# Antibody variants against a Bradymonadaceae pentapeptide repeat-containing protein

Target sequence: MDLPVFEGEVYERQDFSNGQSIGGEPYFRGEFYTCTFRDCDFNAADLSGVSFSDCTFEGCNLSVAKLDGTRLQDVYFKNCKLVGVDFSICGDFAFSVKFEQSNLHLASFWSKVMKRTQFIDCELIETNFTESDLSRSTFKDCDLSQAIFASTNLERADFRSARNFAIDPASNRVKKAKFSSTELAGLLYQFDLEIE

Starting Fv, numbered sequentially along each chain: VH: QVQLVQSGAEVKKPGASVKVSCKASGYILEKSIVGWFRQAPGQGLEWIGDILDLIGYRNYNEIFKGKATMTADTSTNTAYMELSSLRSEDTAVYYCSRDNGAIGYQYWGQGTLVTVSS VL: DIQMTQRPDSLSASVGDRVTMSCKSSQSLTSSSDLPPQLTWYQQKPGQPPKLLIYWASNRASGVPDRFSGSGSGTDFTFTISSLQPEDIATYYCQNSYRYPYTFGQGTKVEIK

Co-folded model of the target and the binder:
Amino acid sequence: MDLPVFEGEVYERQDFSNGQSIGGEPYFRGEFYTCTFRDCDFNAADLSGVSFSDCTFEGCNLSVAKLDGTRLQDVYFKNCKLVGVDFSICGDFAFSVKFEQSNLHLASFWSKVMKRTQFIDCELIETNFTESDLSRSTFKDCDLSQAIFASTNLERADFRSARNFAIDPASNRVKKAKFSSTELAGLLYQFDLEIE
Amino acid sequence: QVQLVQSGAEVKKPGASVKVSCKASGYILEKSIVGWFRQAPGQGLEWIGDILDLIGYRNYNEIFKGKATMTADTSTNTAYMELSSLRSEDTAVYYCSRDNGAIGYQYWGQGTLVTVSS
Amino acid sequence: DIQMTQRPDSLSASVGDRVTMSCKSSQSLTSSSDLPPQLTWYQQKPGQPPKLLIYWASNRASGVPDRFSGSGSGTDFTFTISSLQPEDIATYYCQNSYRYPYTFGQGTKVEIK
Repeated sequence: MDLPVFEGEVYERQDFSNGQSIGGEPYFRGEFYTCTFRDCDFNAADLSGVSFSDCTFEGCNLSVAKLDGTRLQDVYFKNCKLVGVDFSICGDFAFSVKFEQSNLHLASFWSKVMKRTQFIDCELIETNFTESDLSRSTFKDCDLSQAIFASTNLERADFRSARNFAIDPASNRVKKAKFSSTELAGLLYQFDLEIE
Repeated sequence: QVQLVQSGAEVKKPGASVKVSCKASGYILEKSIVGWFRQAPGQGLEWIGDILDLIGYRNYNEIFKGKATMTADTSTNTAYMELSSLRSEDTAVYYCSRDNGAIGYQYWGQGTLVTVSS
Repeated sequence: DIQMTQRPDSLSASVGDRVTMSCKSSQSLTSSSDLPPQLTWYQQKPGQPPKLLIYWASNRASGVPDRFSGSGSGTDFTFTISSLQPEDIATYYCQNSYRYPYTFGQGTKVEIK
């Protein structure tokens, strides 16, 4: 199915939560290249099948947006709300995202291949990383409270400034992953230790 | 147009509970974050918590955990906040608000005065 | 928790005066200097709910008159009314919207002489 193409556009202060569209389309749809969405509302928006390449979302609310078959290639989310977003159902081809100062509470990356992904100052509370490939990914200044790491590839991932994580080394691939020497308790949570 | 209409004032005795309602119009309440706040007489605002009912999201200020319970009813487009074990210090105006994305709490209910007196 | 401290607690000014008040946070409200601080300013008139005026420290919400402005970085923030109007009698609050729990300053009450 051919989608309309939008390139190099900047969309500011638009409300897409009520089914608004772009370019005379009957609903929000298109292939977006090198576009910026600033201060836009995508709350609960149906973005199924939409394609974003080299796009930036800045100050946007995408909480509970539907991403069924959505393609995200080199997409940067800055200062965004992404509460409850299911990324696991995005298209797998060339999936590449970066998050900075964003709220990903209850978001899911279940079974997603996302090597070398950067999370910077993000709230990753109850975020699901089960069966994902996060090898060489970075969790800089992130809150990982109750984040789920099960059968997750974390080889060479960087947790040195991450906090509140609980990662069982026996059930995850953690070879050469980086941790602060003062924050190792999160690797031992399964033993219910008293640490002073 | 987004509107939030709250239930009327309540007078309660210590130890009782109260349930404040917040009926939304102009949007589908369960799809947006609703924040709850209180303001004691002559005092500033306190954030109680956020609810995004569609996905079961509840995030309480730690000082209200076990005290406040946030729920919603999708059939009536109404959010609720219940306070238990009321004390005189819980006397306040209680507000609901819709979180408008990264902008913040833009739409507010008119407030519900809860008076706890022995 | 991030503490928010406002100064002054109250002020009086004449119609047309420039009014300035401050808000200080106990820690930075952003991860880097390249991102806007997550600080919100509200106006609350007697008997009314708060009204959001400024978000991200300096951005006016839609429909807010341009006499209202905000500035600041790090932990020090300023709210300004460039020319005070009679309808601006209210208490003004700053809010940490950076990290849970969200916290408010104690307010600055503005009155007309």

All structures and effects on binding here are computed predictions, not measurements.

## CDR-H3 and the CDR1 loops

Judge the variant with VH Asn100 to Arg and VL Pro36 to His: does binding drop? Yes, it is predicted to fall far below the parent, the best design so far. VH Asn100 only grazes target Asp41, and VL Pro36 target Asn79 and Gln101. The variant cannot be placed reliably, and these light contacts do not explain why.

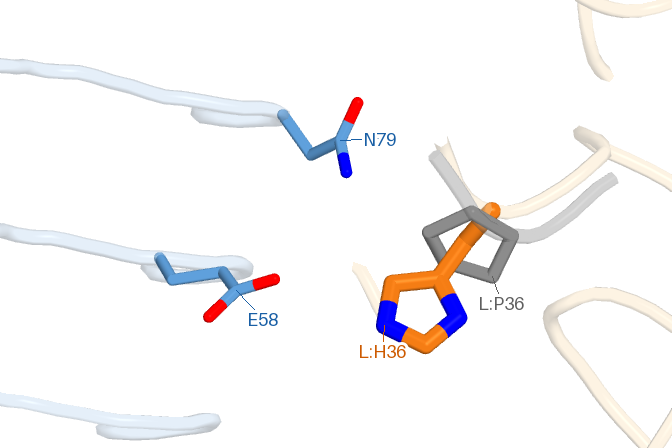
VL Pro36 to His near target Glu58 and Asn79, with the old side chain gray, the new orange and the target blue. Throughout, dashed lines are the polar contacts of just the one model drawn; the text counts only contacts that most of the models share.

What consequence do VH Lys31 to Arg and VH Gly101 to Phe have? Predicted binding becomes much weaker, with no dependable pose. The parent's Lys31 packs against target Ala44, and the backbones of Lys31 and Gly101 hydrogen-bond to target Asn43 and Lys81, respectively. A ring replacing glycine may crowd that close approach.

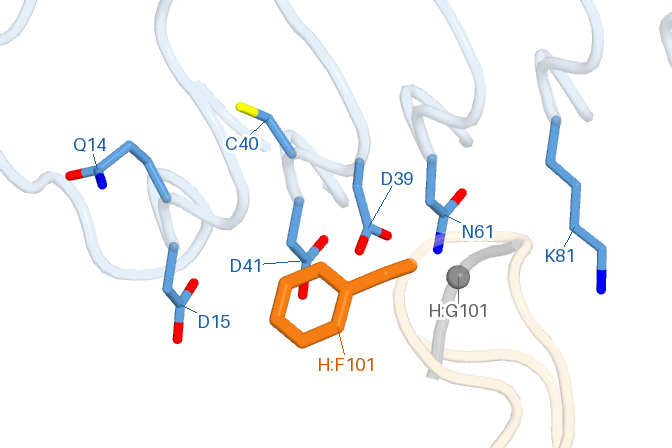
VH Gly101 to Phe near target Asp39, Asp41, Asn61 and Lys81.

## CDR-H2 and the light-chain loops

Do VH Tyr57 to Ile and VL Asn59 to Asp make the binder stick better? No, modelled binding is far worse and the pose uncertain. VL Asn59 has no steady contact, whereas VH Tyr57 lies against target Val83, His105 and Leu106, making the lost ring the likelier cause.

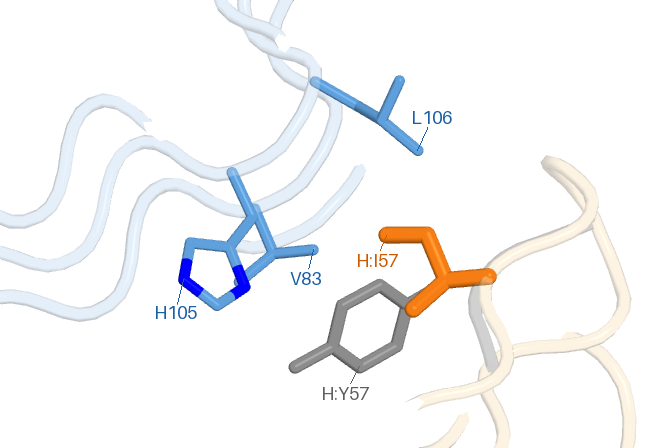
VH Tyr57 to Ile beside target Val83, His105 and Leu106.

Are VH Leu52 to Ile and VH Ile55 to Arg likely to harm binding? Yes, severe harm is predicted, and no reliable complex emerges. In the parent, both meet target Val83, and Ile55 also reaches target Val64 and Leu106. This hydrophobic patch probably suits a long, charged arginine poorly.

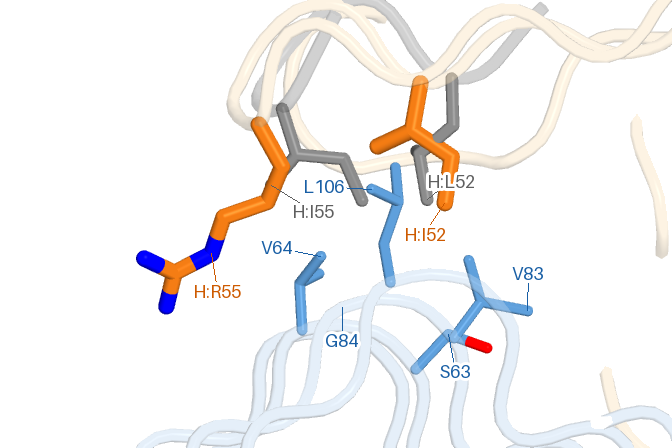
VH Leu52 to Ile and Ile55 to Arg by target Val64, Val83 and Leu106.

Which way does affinity move with VH Arg98 to Glu and VL Tyr98 to Gly? Downward, in the prediction, with the pose left unsettled. Glycine removes a ring that rests on target Gln101 and hydrogen-bonds to target Asp121. VH Arg98 only brushes target Asp41 and Asn43, but an acid there could be repelled.

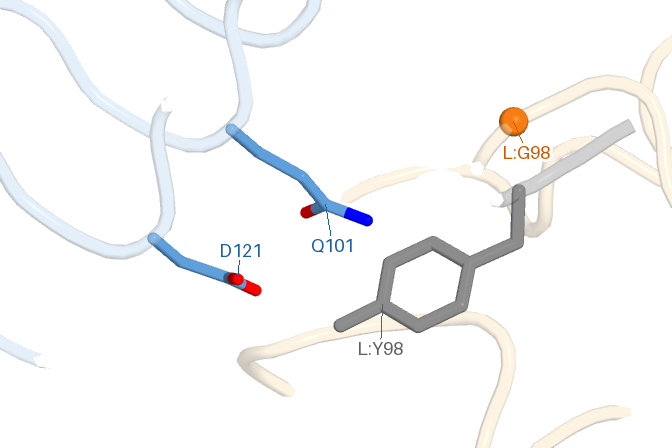
VL Tyr98 to Gly near target Gln101 and Asp121.

Judge VH Leu52 to Ile with VL Trp56 to Asn: does binding drop? No, predicted binding climbs sharply, and this variant becomes the parent. VH Ile52 keeps target Val83 and adds Val64. VL Asn56 gives up tryptophan's packing on target Gly59 and just grazes Asp39. Elsewhere, VL Leu35 gains target Glu58, while some contacts loosen, including VH Ile55 with target Leu106. Either edit could drive the gain, but Ile52's presence here points to Arg55 as the earlier problem.

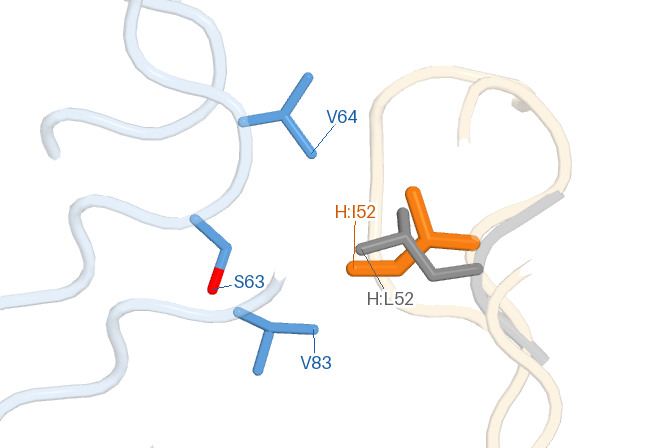
VH Leu52 to Ile beside target Ser63, Val64 and Val83.

What follows from VH Tyr57 to Thr and VL Arg99 to Tyr? Computed binding becomes far weaker, with no trustworthy pose. The edits remove both the ring over target Val83, His105 and Leu106 and a salt bridge to target Asp121. Either loss could matter.

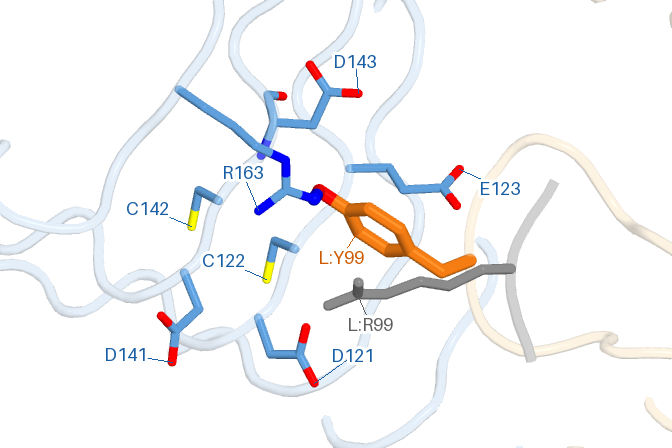
VL Arg99 to Tyr near target Asp121, Glu123, Asp141 and Arg163.

Do VH Leu54 to Glu and VH Ile55 to Val help the binder stick? Yes, predicted binding improves, and both are carried forward. Leu54 only skims target Val64, and Glu54 has no steady contact. Val55 keeps target Val64 and trades Val83 for Gly84. VL Ser31 switches a hydrogen bond from target Glu100 to Asp121, and VL Leu35 gains target Asn79. The smaller valine may let the antibody settle more closely.

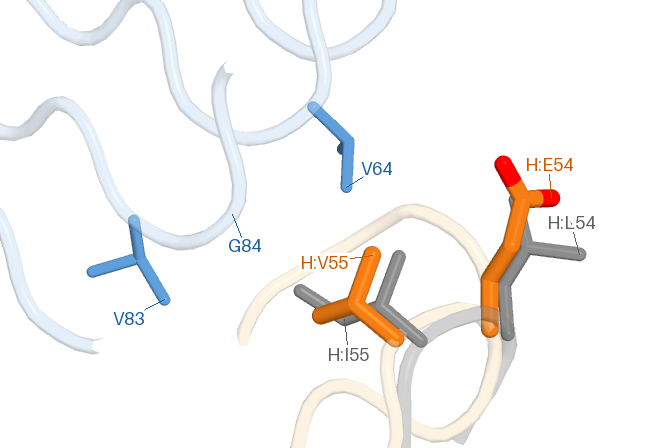
VH Leu54 to Glu and Ile55 to Val near target Val64, Val83 and Gly84.

## Around VH position 57

Are VH Gly56 to Ser and VH Tyr57 to Asn likely to be harmful? Yes, binding is expected to weaken. Ser56, like glycine, hardly meets target Leu106. Asn57 retains target Val83 and Leu106 but loses His105, suggesting insufficient reach. VH Ser32 also loses its hydrogen bond to target Asn43.

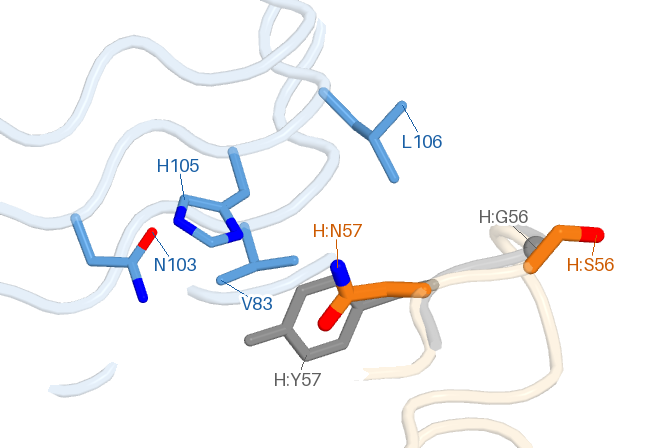
VH Gly56 to Ser and Tyr57 to Asn near target Val83, His105 and Leu106.

Where does affinity go with VH Gly26 to Ala and VH Tyr57 to Val? Steeply downward, as modelled. Position 26 has no steady contact either way, so suspicion falls on Val57, which also misses target His105. VH Tyr27 gains a hydrogen bond to target Asp15, but VL Leu35 slips off target Glu58 and Asn79.

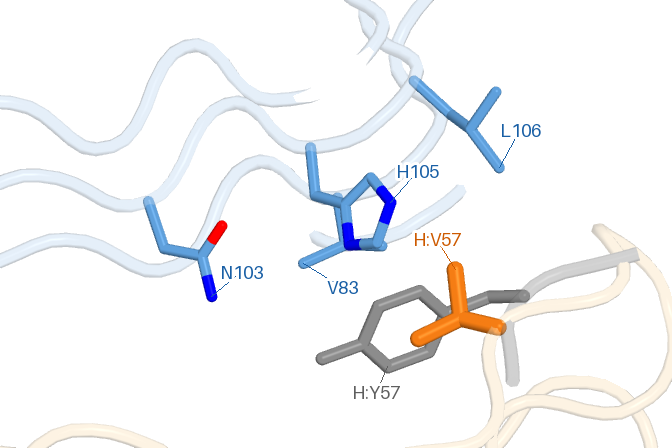
VH Tyr57 to Val beside target Val83, His105 and Leu106.

Judge VH Ile52 to Val with VH Asp99 to Arg: does binding drop? Yes, the predicted drop is large and the pose unresolved. Valine shortens a side chain touching target Val64 and Val83. Probably more serious, arginine puts a positive charge where Asp99 forms a salt bridge with target Lys81.

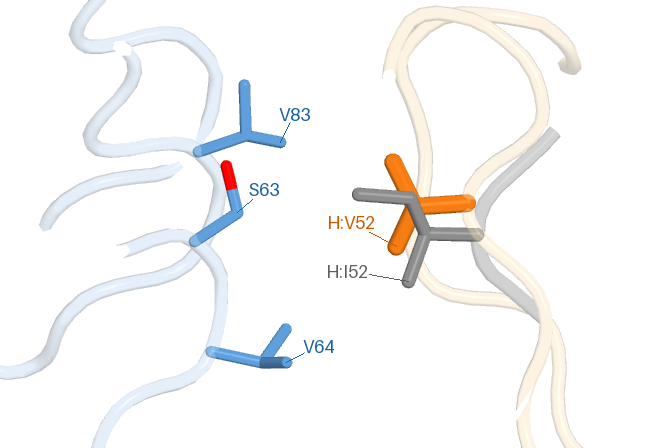
VH Ile52 to Val beside target Ser63, Val64 and Val83.

What do VH Tyr57 to Trp and VL Leu35 to Glu do to binding? It is predicted to weaken greatly. VH Trp57 keeps tyrosine's partners and adds a hydrogen bond to target His105. VL Glu35 forms a salt bridge with target Lys78, but sits near the like-charged Glu58 and loses leucine's packing on Glu58, Asn79 and Gln101. Neighbouring VL Thr30 and Ser31 lose hydrogen bonds too, so the glutamate looks more responsible.

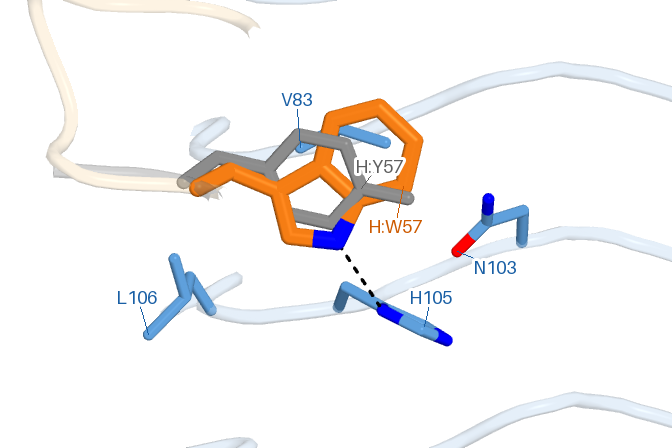
VH Tyr57 to Trp beside target Val83, His105 and Leu106.

## Contacts across both chains

Do VH Gln106 to Asp and VL Thr30 to Gly make the binder stick better? Yes, modelled binding improves, giving a new parent. VH position 106 has no steady contact before or after, and VL Gly30 forfeits threonine's hydrogen bond to target Gln101. The benefit may be indirect: the VH Asn100 backbone now bonds to target Asn61, and VL Tyr98 packs against target Asp121.

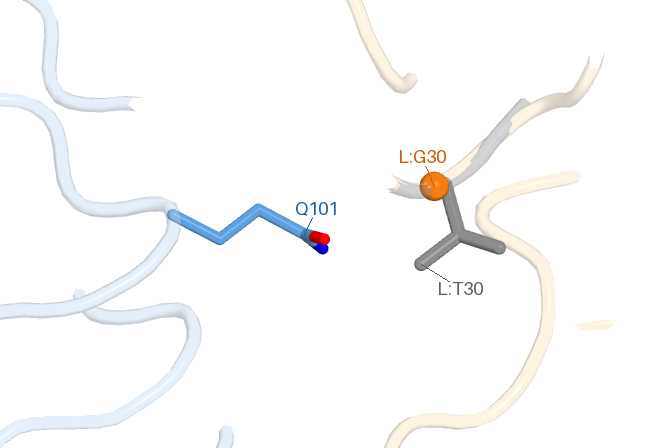
VL Thr30 to Gly near target Gln101.

Are VH Ile33 to Tyr and VH Val55 to Trp likely to hurt? Yes, badly, by prediction, and the variant finds no convincing placement. Ile33 lightly touches target Ser63 and Lys81, while Val55 fits against target Val64 and Gly84. Large rings may overfill these spaces.

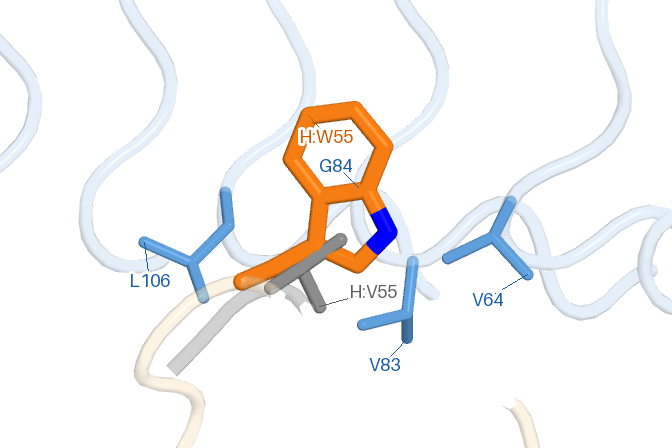
VH Val55 to Trp near target Val64, Val83, Gly84 and Leu106.

Which way does affinity move with VH Ser32 to Val and VL Arg99 to Lys? Predicted affinity stays about level, and the parent is retained. VH Val32 loses the hydrogen bond to target Asn43, apparently at little cost. VL Lys99 preserves the salt bridge to target Asp121 and, like arginine, sits near the positive target Arg163.

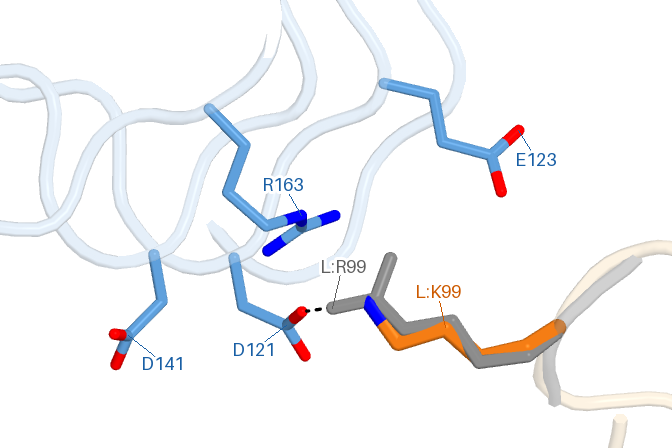
VL Arg99 to Lys near target Asp121, Glu123 and Arg163.

Judge VH Gly101 to Arg with VL Arg99 to Trp: does binding drop? Yes, computed binding falls. VH Arg101 keeps faint contact with target Asn61 and Lys81 and brushes Arg13 and Asp41, forming no salt bridge. VL Trp99 exchanges the bridge to target Asp121 for packing on Glu123 and Asp143, probably a poor trade on this acidic surface.

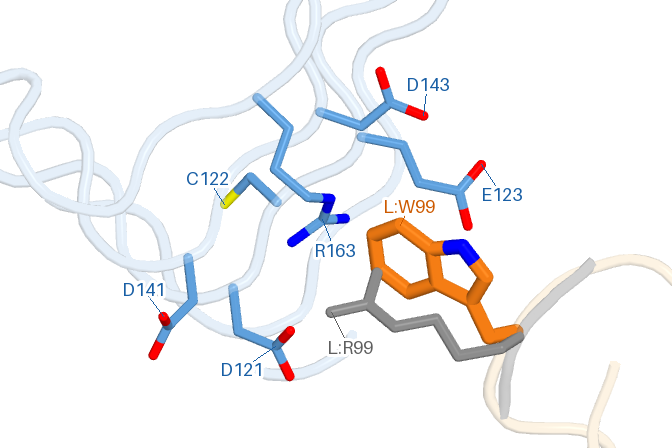
VL Arg99 to Trp near target Asp121, Glu123 and Asp143.

What consequence do VH Val55 to Leu and VL Tyr55 to Arg have? Predicted binding becomes much weaker. VH Leu55 adds target Val83 to valine's contacts, but VH Ile52 loses target Val64. In the framework, VL Arg55 gains a salt bridge to target Asp39 yet replaces tyrosine's hydrogen bond to target Arg13 with a nearby like charge. The VH Asn100 bond to target Asn61 also disappears. Crowding, repulsion or both may be responsible.

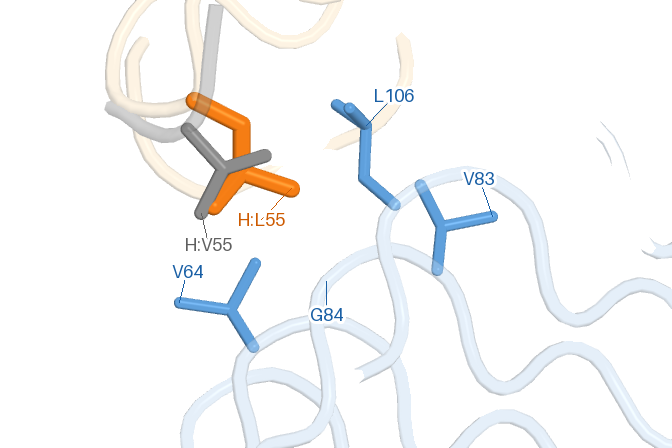
VH Val55 to Leu near target Val64, Val83, Gly84 and Leu106.

## The whole interface

The best design carries VH Leu52 to Ile, Leu54 to Glu, Ile55 to Val and Gln106 to Asp, plus VL Thr30 to Gly and Trp56 to Asn. It is predicted to bind far better than the start, with a confidently modelled interface.

Final sequence: VH: QVQLVQSGAEVKKPGASVKVSCKASGYILEKSIVGWFRQAPGQGLEWIGDIIDEVGYRNYNEIFKGKATMTADTSTNTAYMELSSLRSEDTAVYYCSRDNGAIGYDYWGQGTLVTVSS VL: DIQMTQRPDSLSASVGDRVTMSCKSSQSLGSSSDLPPQLTWYQQKPGQPPKLLIYNASNRASGVPDRFSGSGSGTDFTFTISSLQPEDIATYYCQNSYRYPYTFGQGTKVEIK

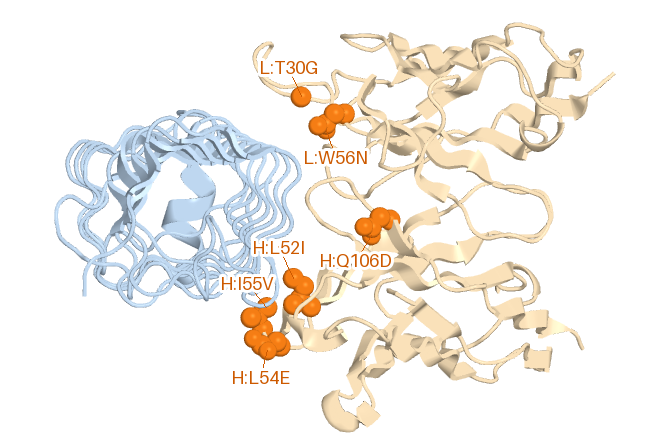
The final complex, with the target pale blue, the binder pale orange and side chains that differ from the start as orange spheres.

Because the edits come in pairs, preferences at single positions remain inferences. Over target Val64, Val83, Gly84, His105 and Leu106, the predictions favor compact hydrophobic residues at VH 52 and 55, namely isoleucine and valine, beside tyrosine at VH 57.

They also favor matched charges: aspartate at VH 99 for target Lys81, and arginine or lysine at VL 99 for target Asp121. VL Ser31 and Tyr98 supply hydrogen bonds around target Gln101 and Asp121, VL Leu35 packs between target Glu58, Lys78, Asn79 and Gln101, and VL Tyr55 bonds to target Arg13.

The predictions disfavor bulk at VH 55 or 101, removing the ring at VH 57 or VL 98, and new salt bridges that bring a charge close to a like-charged target neighbour.